# Antibody changes against a DUF2945 domain-containing protein

The target was a DUF2945 domain-containing protein from Alphaproteobacteria.

Target sequence: MAGHKYTVGETVQYTAGAYSRTRTSGSFQVVKLLPSEGDENLYRIKSEGEPYERVAKESQLDRPQ

Starting antibody, with each chain numbered sequentially from its first residue: VH: QVQLQQSGAELSKPGASVKMSCKASGYSFTLYYIHWIKQRPGQGLEWIGYIRTSDGNTEYNQNFKDKATLTADKSSSTAYMELSSLTSEDSAVYYCARQRVGFDYWGQGTTLTVSS VL: DIQLTQSPSSLAVSAGDNVTMSCKSSQSVYNEDIEENMLAWYQQKPGQSPKLLIYWASDRDSGVPDRFTGSGSGTDFTLTISRVQVEDLAIYYCHQGGPPLTFGGGTKLEIK

Structure prediction before any mutation:
Amino acid sequence: MAGHKYTVGETVQYTAGAYSRTRTSGSFQVVKLLPSEGDENLYRIKSEGEPYERVAKESQLDRPQ
Amino acid sequence: QVQLQQSGAELSKPGASVKMSCKASGYSFTLYYIHWIKQRPGQGLEWIGYIRTSDGNTEYNQNFKDKATLTADKSSSTAYMELSSLTSEDSAVYYCARQRVGFDYWGQGTTLTVSS
Amino acid sequence: DIQLTQSPSSLAVSAGDNVTMSCKSSQSVYNEDIEENMLAWYQQKPGQSPKLLIYWASDRDSGVPDRFTGSGSGTDFTLTISRVQVEDLAIYYCHQGGPPLTFGGGTKLEIK
């Protein structure tokens, strides 16, 4: 498994998985790198508009363009 | 170093108002909500409400809607709580806390004593 | 509103004992958006602010000894402290993170 693609403090675009009931998406900040699970690197991410941090898979993240 | 530093102890009379502060340092103030929690002597913890520090949006426990007013000042990284129409039931320690995944940092508490 | 009922209200144990305490919620505390049980445990030692021990039912906060274990899901949650030490003298509170946020009444742990 390659190292984490994103770093702490980086702004990323998050898209919930296709099977998520909420379909949350938007701009988030990476706040912590988490150990990999299966074939994917994991992250803790936070938006100013949400009360909680989320766990995101690397495949759910993109760089903003 | 994340820190929440609360203002000092308050002694007030019934019917007055008091405003206490919670100064945050060591993290991005606008990224996380600040909550306020009441604890009467020898009693448990009671959630008062939160403020979304990025834009000032608030949510209150129904029991505190007419008692507490939460504000924040982004330029000083400080959250405030004002308590109005004080009674002896308001005598307590009041904590501010940062919500990250739970309340991972708490202030040291501000003791309010309301006496006639 | 979600009520949290903790039991027992107090217990006294000897250093080295294992202890278990319960937190039961009146409704599920599972958050489908973030896919976590929004249940936390706090320790409050005499004269101190509460300290986060466990979040999302079972995850230890940084620096919390592994003798503290959270478990459960849905409505039934447990905090276990193995090999209790003298410094574990505290009141333990559970907390649920859905609005309006609520705390349990606490379990007081004493060392006899």
């Amino acid at each position: 498994m390659a190292g984490h693609k994103y770093t702490v403090g980086e702004t990323v675009q998050y898209t919930a998985g296709a099977y998520s009931r909420t379909r949350t998406s938007g701009s988030f900040q990476v706040v912590k790198l988490l150990p990999s699970e299966g074939d994917e690197n994991l992250y803790r991410i936070k938006s100013e508009g949400e009360p909680y941090e989320r766990v995101a898979k690397e495949s759910q993240l993109d760089r903003p363009q | 170093q994340v820190q929440l530093q609360q203002s000092g102890a308050e002694l007030s009379k019934p019917g007055a108002s008091v405003k206490m502060s919670c100064k945050a340092s060591g993290y991005s103030f606008t990224l996380y909500y600040i909550h306020w929690i009441k604890q009467r002597p020898g009693q448990g913890l009671e959630w008062i409400g939160y403020i979304r520090t990025s834009d000032g949006n608030t949510e209150y426990n129904q029991n505190f809607k007419d008692k507490a007013t939460l504000t924040a000042d982004k330029s000083s990284s400080t959250a405030y709580m004002e308590l109005s129409s004080l009674t002896s039931e308001d005598s307590a320690v009041y904590y501010c806390a940062r919500q990250r995944v739970g309340f991972d940092y708490w202030g040291q508490g501000t003791t309010l004593t309301v006496s006639s | 509103d979600i009520q949290l009922t903790q039991s027992p209200s107090s217990l006294a144990v000897s250093a080295g004992d294992n202890v278990t305490m319960s937190c039961k919620s009146s409704q599920s505390v599972y958050n489908e958006d973030i896919e976590e049980n929004m249940l936390a445990w706090y320790q409050q030692k005499p004269g101190q602010s509460p300290k986060l021990l466990i979040y999302w039912a079972s995850d230890r906060d940084s620096g919390v000894p592994d003798r503290f274990t959270g478990s459960g899901s849905g409505t039934d949650f447990t905090l276990t402290i193995s090999r209790v030490q003298v410094e574990d003298l505290a009141i333990y509170y559970c907390h649920q993170g859905g609005p309006p946020l609520t705390f349990g009444g606490g379990t007081k742990l004493e060392i006899k």

The structures and every shift in binding described here were computed, not measured.

## 1. Heavy-chain Val101→Thr, light-chain Asn31→Gln and Tyr55→Met

Heavy-chain Val101, in CDR-H3, lay against target Glu53. Light-chain Asn31, in CDR-L1, only grazed target Tyr52, while light-chain Tyr55, a framework residue, hydrogen-bonded to target Arg44 and packed on it. With all three changes, binding of the target was predicted to deteriorate, so the starting antibody remained the template. The mutant's own pose was too uncertain to read. Methionine cannot replace the hydrogen bond of Tyr55, which may have contributed, but the three changes were never separated.

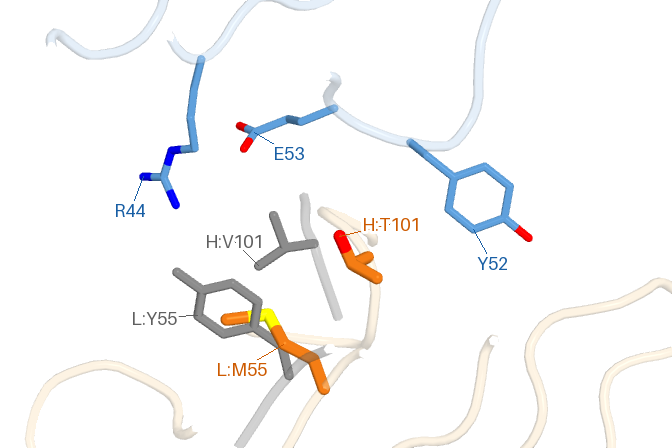
Heavy-chain Val101→Thr and light-chain Tyr55→Met near target Arg44, Tyr52 and Glu53, with the old side chains gray, the new ones orange and the target blue. These views use one predicted model apiece and draw its polar contacts as dashes; the text goes by what most predictions agree on, which may be fewer bonds.

## 2. Heavy-chain Leu31→Tyr

Heavy-chain Leu31, in CDR-H1, made a hydrogen bond to target Lys46 through its backbone and rested its side chain on target Lys46 and Glu48. In terms of binding the target, the change to tyrosine presumably made the antibody inferior to the template, which was kept. Yet Tyr31 preserved the backbone hydrogen bond and reached more of the target, adding Gln29 and Ser47. The contacts therefore do not explain the loss; more surface touched was simply not predicted to mean tighter binding.

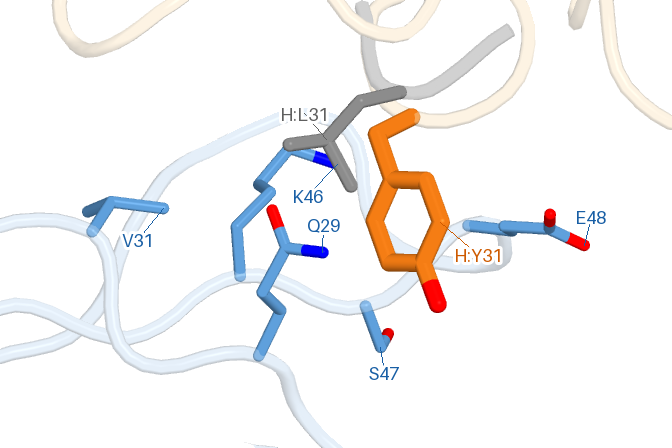
Heavy-chain Leu31→Tyr near target Gln29, Val31, Lys46, Ser47 and Glu48.

## 3. Heavy-chain Leu31→Tyr and Tyr32→Phe, light-chain Tyr55→Glu

This mutant repeated the Leu31 change and added two more. Heavy-chain Tyr32, also in CDR-H1, packed on target Lys46 and Glu53 and hydrogen-bonded to Glu53; light-chain Tyr55 held target Arg44. The predicted affinity was severely compromised, and the template stayed as it was. No reliable pose emerged. Phenylalanine keeps the ring of Tyr32 but lacks the hydroxyl, so losing the hydrogen bond to Glu53 is a plausible part of the damage, though not a proven one.

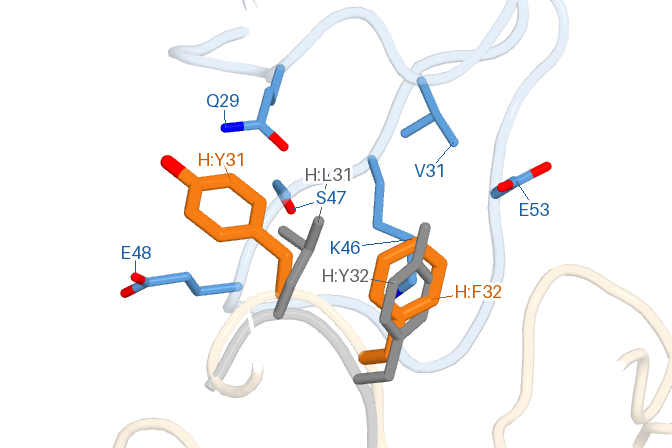
Heavy-chain Leu31→Tyr and Tyr32→Phe near target Gln29, Val31, Lys46, Ser47, Glu48 and Glu53.

## 4. Light-chain Asp61→Glu

Light-chain Asp61, in CDR-L2, had no lasting contact with the target. The model's annotation was that glutamate here made the antibody bind the target no differently, and the change was not carried forward. Glu61 found no steady contact either. The likely reason is plain: the charge was conserved, at a position away from the interface.

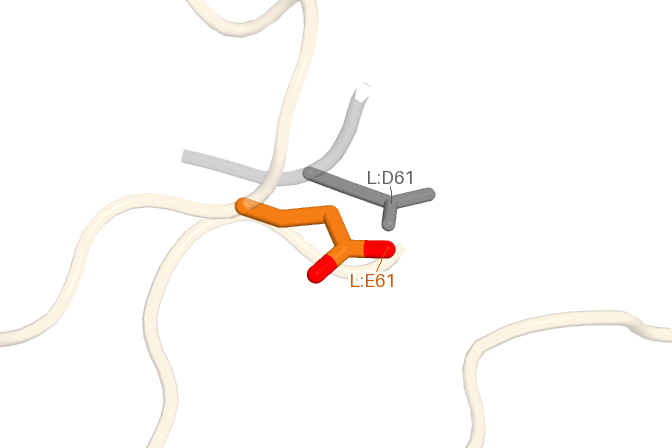
Light-chain Asp61→Glu, with no target residue close enough to be drawn.

## 5. Heavy-chain Tyr32→Leu and Ser54→Tyr, light-chain Asn31→Gly

Heavy-chain Tyr32 had its packing on target Lys46 and Glu53 and its hydrogen bond to Glu53. Heavy-chain Ser54, in CDR-H2, sat against target Glu48, and light-chain Asn31 brushed target Tyr52. Scored together, the three changes were predicted to be strongly detrimental, and the template was unchanged. The new contacts could not be placed with confidence. Leucine offers neither an aromatic ring nor a hydroxyl, which may account for some of the loss, but Ser54→Tyr could equally have done harm.

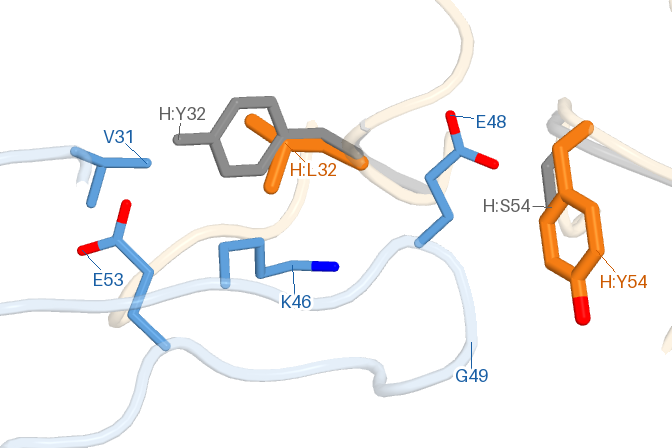
Heavy-chain Ser54→Tyr and Tyr32→Leu, laid onto the earlier design's pose, near target Val31, Lys46, Glu48, Gly49 and Glu53.

## 6. Heavy-chain Arg100→Met, light-chain Glu36→Gln and Pro99→Thr

Heavy-chain Arg100, in CDR-H3, paired with target Glu53 backbone to backbone, packed on it and formed a salt bridge with it. Light-chain Glu36, in CDR-L1, and Pro99, in CDR-L3, had no steady contact. Binding of the target after these changes was predicted to improve, and all three were carried into a new template. Met100 kept the backbone pairing and the packing but gave up the salt bridge; Gln36 just reached target Val55, and Thr99 touched nothing steadily. The salt bridge may have been worth less than it appeared, but the contacts do not show where the gain arose.

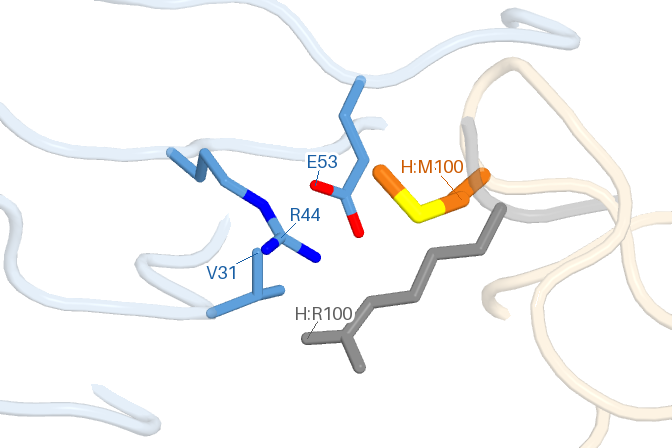
Heavy-chain Arg100→Met near target Val31, Arg44 and Glu53.

## 7. Heavy-chain Leu31→Val and Tyr33→Arg, light-chain Gly97→Ser

In this template, heavy-chain Leu31 packed on target Gln29, Lys46 and Glu48 and kept its backbone hydrogen bond to Lys46. Heavy-chain Tyr33, in CDR-H1, hydrogen-bonded to the backbone of target Gly49 and packed on Gly49, Glu50 and Pro51. Light-chain Gly97, in CDR-L3, had no steady contact. In terms of binding the target, the mutant was presumably far inferior to the template, which stood. Its pose was unclear. Arginine lacks the aromatic ring that Tyr33 laid on this turn, a likely but unisolated cause.

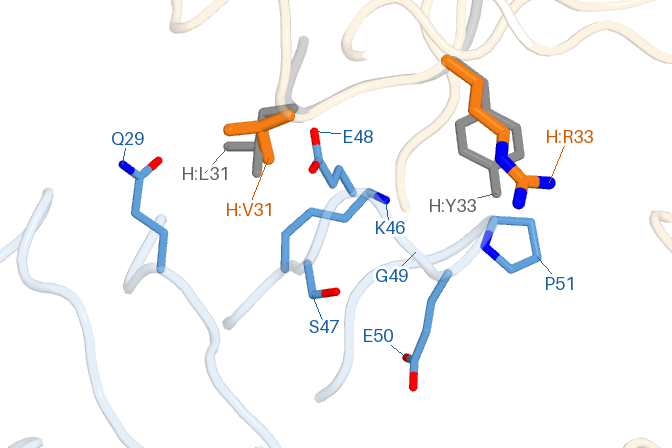
Heavy-chain Leu31→Val and Tyr33→Arg near target Gln29, Lys46, Ser47, Glu48, Gly49, Glu50 and Pro51.

## 8. Heavy-chain Ser54→Val, Gln99→Glu and Val101→Ile

Heavy-chain Ser54 sat against target Glu48, Gln99 in CDR-H3 packed on target Pro51, and Val101 made slight contact with target Tyr52 and Glu53. The predicted affinity was badly compromised, so none of the changes was kept. No dependable contacts were available for the mutant. Glu99 would place a negative charge in a region that already holds target Glu50 and Glu53, so repulsion is one possible reason, though the other two changes could also be responsible.

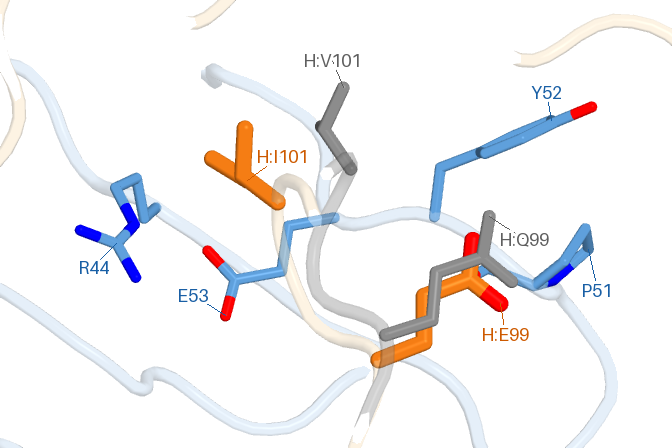
Heavy-chain Gln99→Glu and Val101→Ile, laid onto the earlier design's pose, near target Arg44, Pro51, Tyr52 and Glu53.

## 9. Light-chain Leu101→Tyr

Light-chain Leu101, in CDR-L3, had no steady contact with the target. Annotated by prediction, the change to tyrosine made the antibody bind the target better, and Tyr101 entered the template. The new side chain made only a marginal contact with target Pro51. An aromatic ring suits a proline surface, which may help, but so light a touch hardly explains the gain.

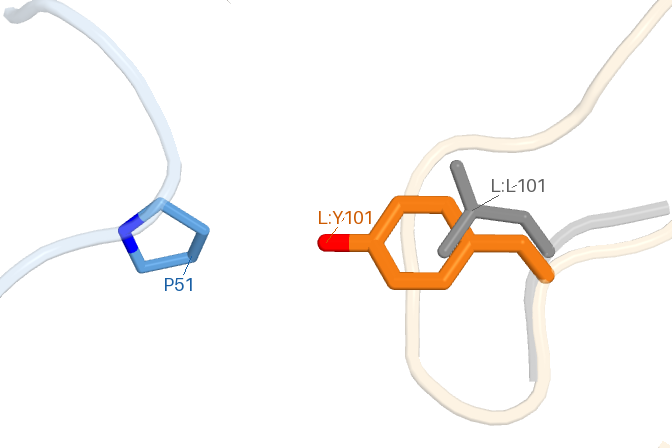
Light-chain Leu101→Tyr near target Pro51.

## 10. Light-chain Glu32→Asp

Light-chain Glu32, in CDR-L1, formed a salt bridge with target Arg21. Scored on its own, the change to aspartate was predicted to be inconsequential, and Glu32 stayed in the template. Asp32 kept the salt bridge and also packed on Arg21. Since both side chains are acidic, the conserved charge probably explains the tie.

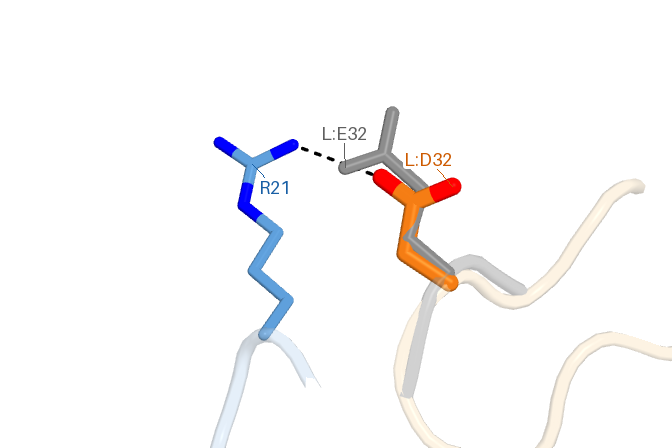
Light-chain Glu32→Asp near target Arg21.

## 11. Heavy-chain Tyr33→His and Met100→Arg, light-chain Pro100→Arg

Heavy-chain Tyr33 still held target Gly49, Glu50 and Pro51, and heavy-chain Met100 paired with and packed on target Glu53. Light-chain Pro100, in CDR-L3, had no steady contact. Binding of the target was predicted to deteriorate sharply, and the template was retained. His33 kept only the packing on Pro51. Heavy-chain Arg100 regained the salt bridge with Glu53 but came close to target Arg44, a like charge. Losing the Tyr33 contacts and adding that repulsion are both reasonable suspects; light-chain Arg100 made no steady contact.

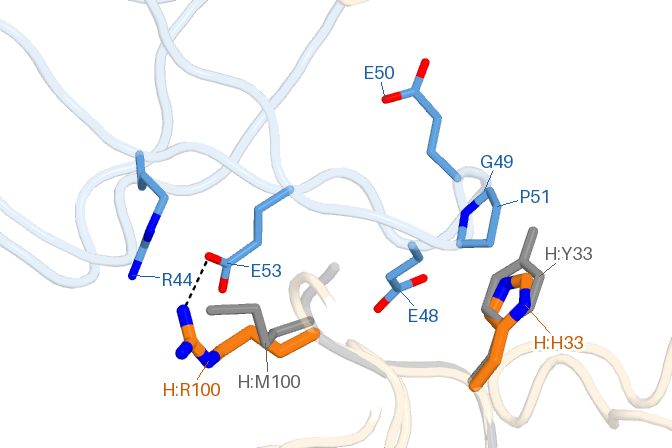
Heavy-chain Met100→Arg and Tyr33→His near target Arg44, Glu48, Gly49, Glu50, Pro51 and Glu53.

## 12. Heavy-chain Tyr32→Trp and Tyr33→Arg, light-chain Trp56→Phe

Heavy-chain Tyr32 packed on target Lys46 and Glu53 and hydrogen-bonded to Glu53, while its neighbor Tyr33 covered target Gly49, Glu50 and Pro51. Light-chain Trp56, in CDR-L2, lay on target Arg54 and Val55. In terms of binding the target, this mutant was presumably far inferior to the template, which stayed in place. Its contacts could not be resolved. Three contacting side chains changed at once; the loss of the Tyr33 ring, also replaced by arginine in mutant 7, is a likely contributor.

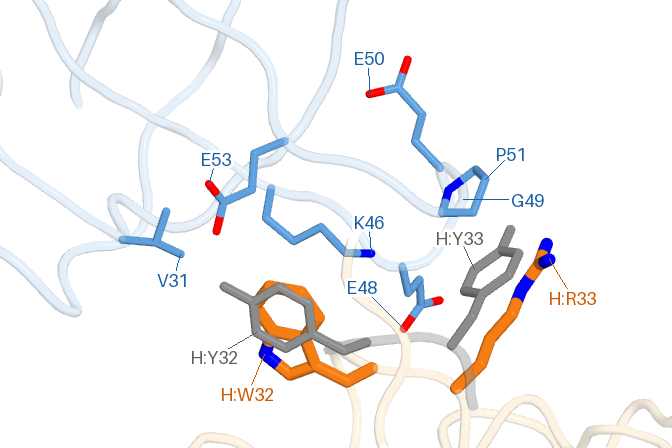
Heavy-chain Tyr32→Trp and Tyr33→Arg near target Val31, Lys46, Glu48, Gly49, Glu50, Pro51 and Glu53.

## 13. Heavy-chain Val101→Ala, light-chain Asn37→Glu and Asp61→Glu

Heavy-chain Val101 made slight contact with target Tyr52 and Glu53. Light-chain Asn37, in CDR-L1, and Asp61 had no steady contact. The predicted affinity improved, and all three changes joined the template. Ala101 touched only Tyr52, and lightly; neither new glutamate reached the target steadily. Elsewhere, light-chain Asp33 gained a backbone hydrogen bond to target Arg54, and light-chain Trp56 packed on target Glu53. Those gains may matter, but which change produced them is unknown.

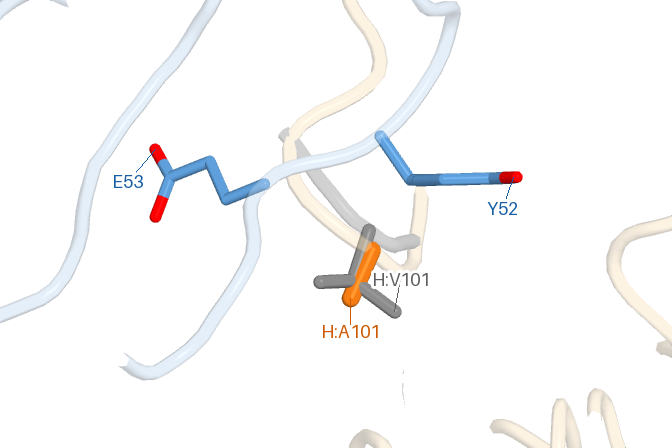
Heavy-chain Val101→Ala near target Tyr52 and Glu53.

## 14. Heavy-chain Tyr33→Ile

Here heavy-chain Tyr33, with its hydrogen bond to the Gly49 backbone and its packing on target Gly49, Glu50 and Pro51, was changed alone. The predicted annotation was that isoleucine made the antibody bind the target much worse, so Tyr33 stayed. Ile33 kept only the packing on Pro51. New contacts from heavy-chain Leu31 to target Ser47 and from light-chain Tyr55 to target Arg44 did not compensate. Isoleucine has no hydroxyl and no ring, which fits the loss.

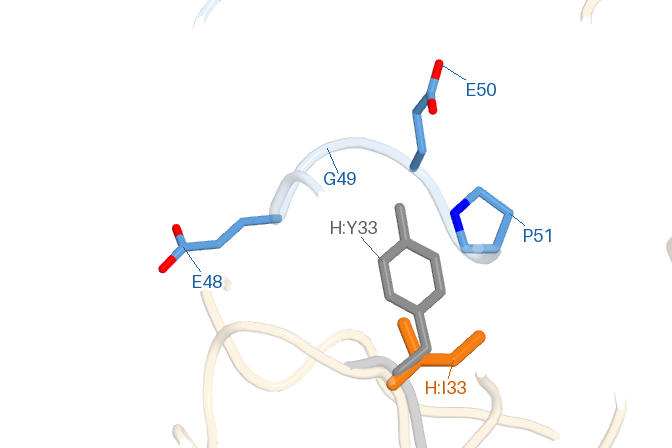
Heavy-chain Tyr33→Ile near target Glu48, Gly49, Glu50 and Pro51.

## 15. Heavy-chain Leu31→Phe and Met100→Arg, light-chain Asn31→Leu

Heavy-chain Leu31 packed on target Lys46 and hydrogen-bonded to it through its backbone. Heavy-chain Met100 paired with and packed on target Glu53, and light-chain Asn31 now hydrogen-bonded to target Tyr52. Scored together, these changes were predicted to be heavily detrimental, and the template was kept. Phe31 touched more of the target, and Arg100 regained its salt bridge with Glu53, but again beside target Arg44. Leu31 in the light chain exchanged its hydrogen bond for packing on Tyr52. Heavy-chain Tyr32 and light-chain Trp56 both lost their packing on Glu53. Like-charge repulsion at Arg44 is a plausible factor, not an isolated one.

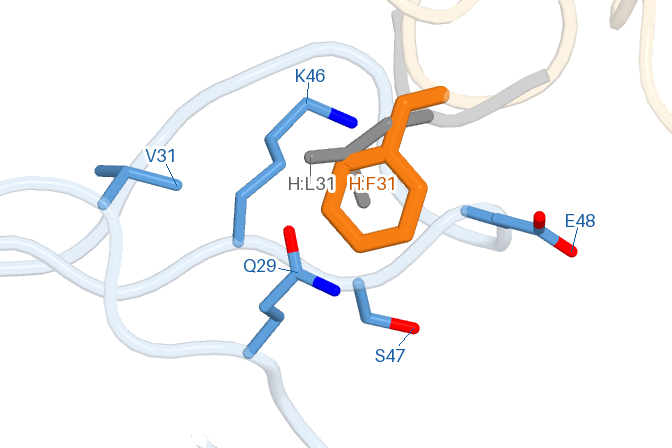
Heavy-chain Leu31→Phe near target Gln29, Val31, Lys46, Ser47 and Glu48.

## 16. Light-chain Asn31→Tyr

Light-chain Asn31 hydrogen-bonded to target Tyr52. After its change to tyrosine, binding of the target was predicted to remain comparable, and Asn31 was retained. Tyr31 packed on Tyr52 instead of hydrogen-bonding to it. Aromatic packing probably offset the lost polar contact.

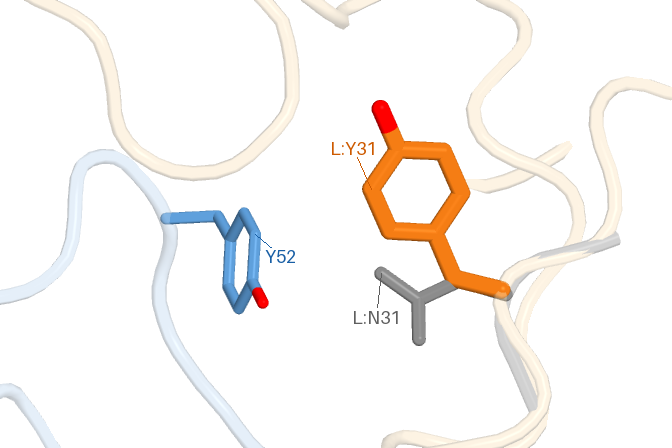
Light-chain Asn31→Tyr near target Tyr52.

## The final antibody

The best design was mutant 13, predicted to bind far better than the starting antibody. It carries heavy-chain Met100 and Ala101, and light-chain Gln36, Glu37, Glu61, Thr99 and Tyr101.

Final antibody sequence: VH: QVQLQQSGAELSKPGASVKMSCKASGYSFTLYYIHWIKQRPGQGLEWIGYIRTSDGNTEYNQNFKDKATLTADKSSSTAYMELSSLTSEDSAVYYCARQMAGFDYWGQGTTLTVSS VL: DIQLTQSPSSLAVSAGDNVTMSCKSSQSVYNEDIEQEMLAWYQQKPGQSPKLLIYWASDRESGVPDRFTGSGSGTDFTLTISRVQVEDLAIYYCHQGGTPYTFGGGTKLEIK

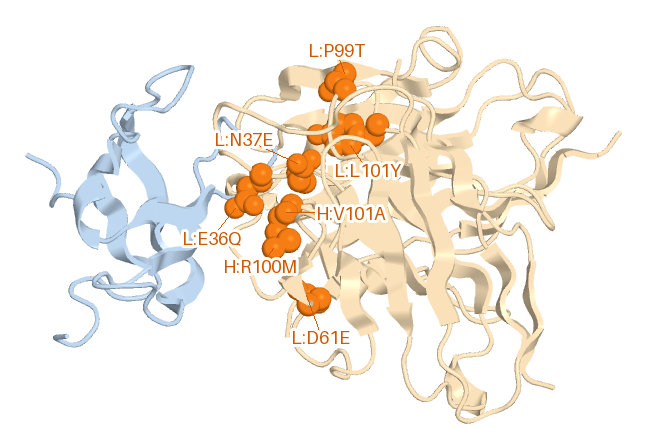
The whole final complex, with the target pale blue, the antibody pale orange and the side chains that differ from the start shown as orange spheres.

## What this target wants from a binder

The predictions favor, above all, a tyrosine at heavy-chain position 33, where its ring and hydroxyl serve the target's Gly49-Glu50-Pro51 turn. Isoleucine alone was costly there, and every mutant with arginine or histidine also fell far behind. Tyrosine is also the safest choice at heavy-chain 32, beside target Lys46 and Glu53, although its replacements were only tested in company.

At heavy-chain 31, leucine is favored: tyrosine alone was worse despite more contacts, and valine and phenylalanine appeared only in losing combinations. Small Ser54 and uncharged Gln99 are best left alone, with the same caveat.

At heavy-chain 100, methionine came with a gain and arginine's return with large losses, always alongside other changes. This hints that a salt bridge to target Glu53 does not repay a positive charge near target Arg44. At heavy-chain 101, alanine appeared in a winning set, threonine and isoleucine in losing ones.

In the light chain, an acid at position 32 suits target Arg21, and aspartate or glutamate serves equally. Asp33 bridges target Arg54 and was never varied. Position 31 accepts asparagine or tyrosine against target Tyr52, and tyrosine at 101 helped on its own. Trp56 packs near target Val55, and its one replacement came in a losing set.

The predictions advise against stripping aromatic or hydroxyl groups from the heavy-chain tyrosines, adding charge without checking its neighbors, and counting contacts as if each were a gain.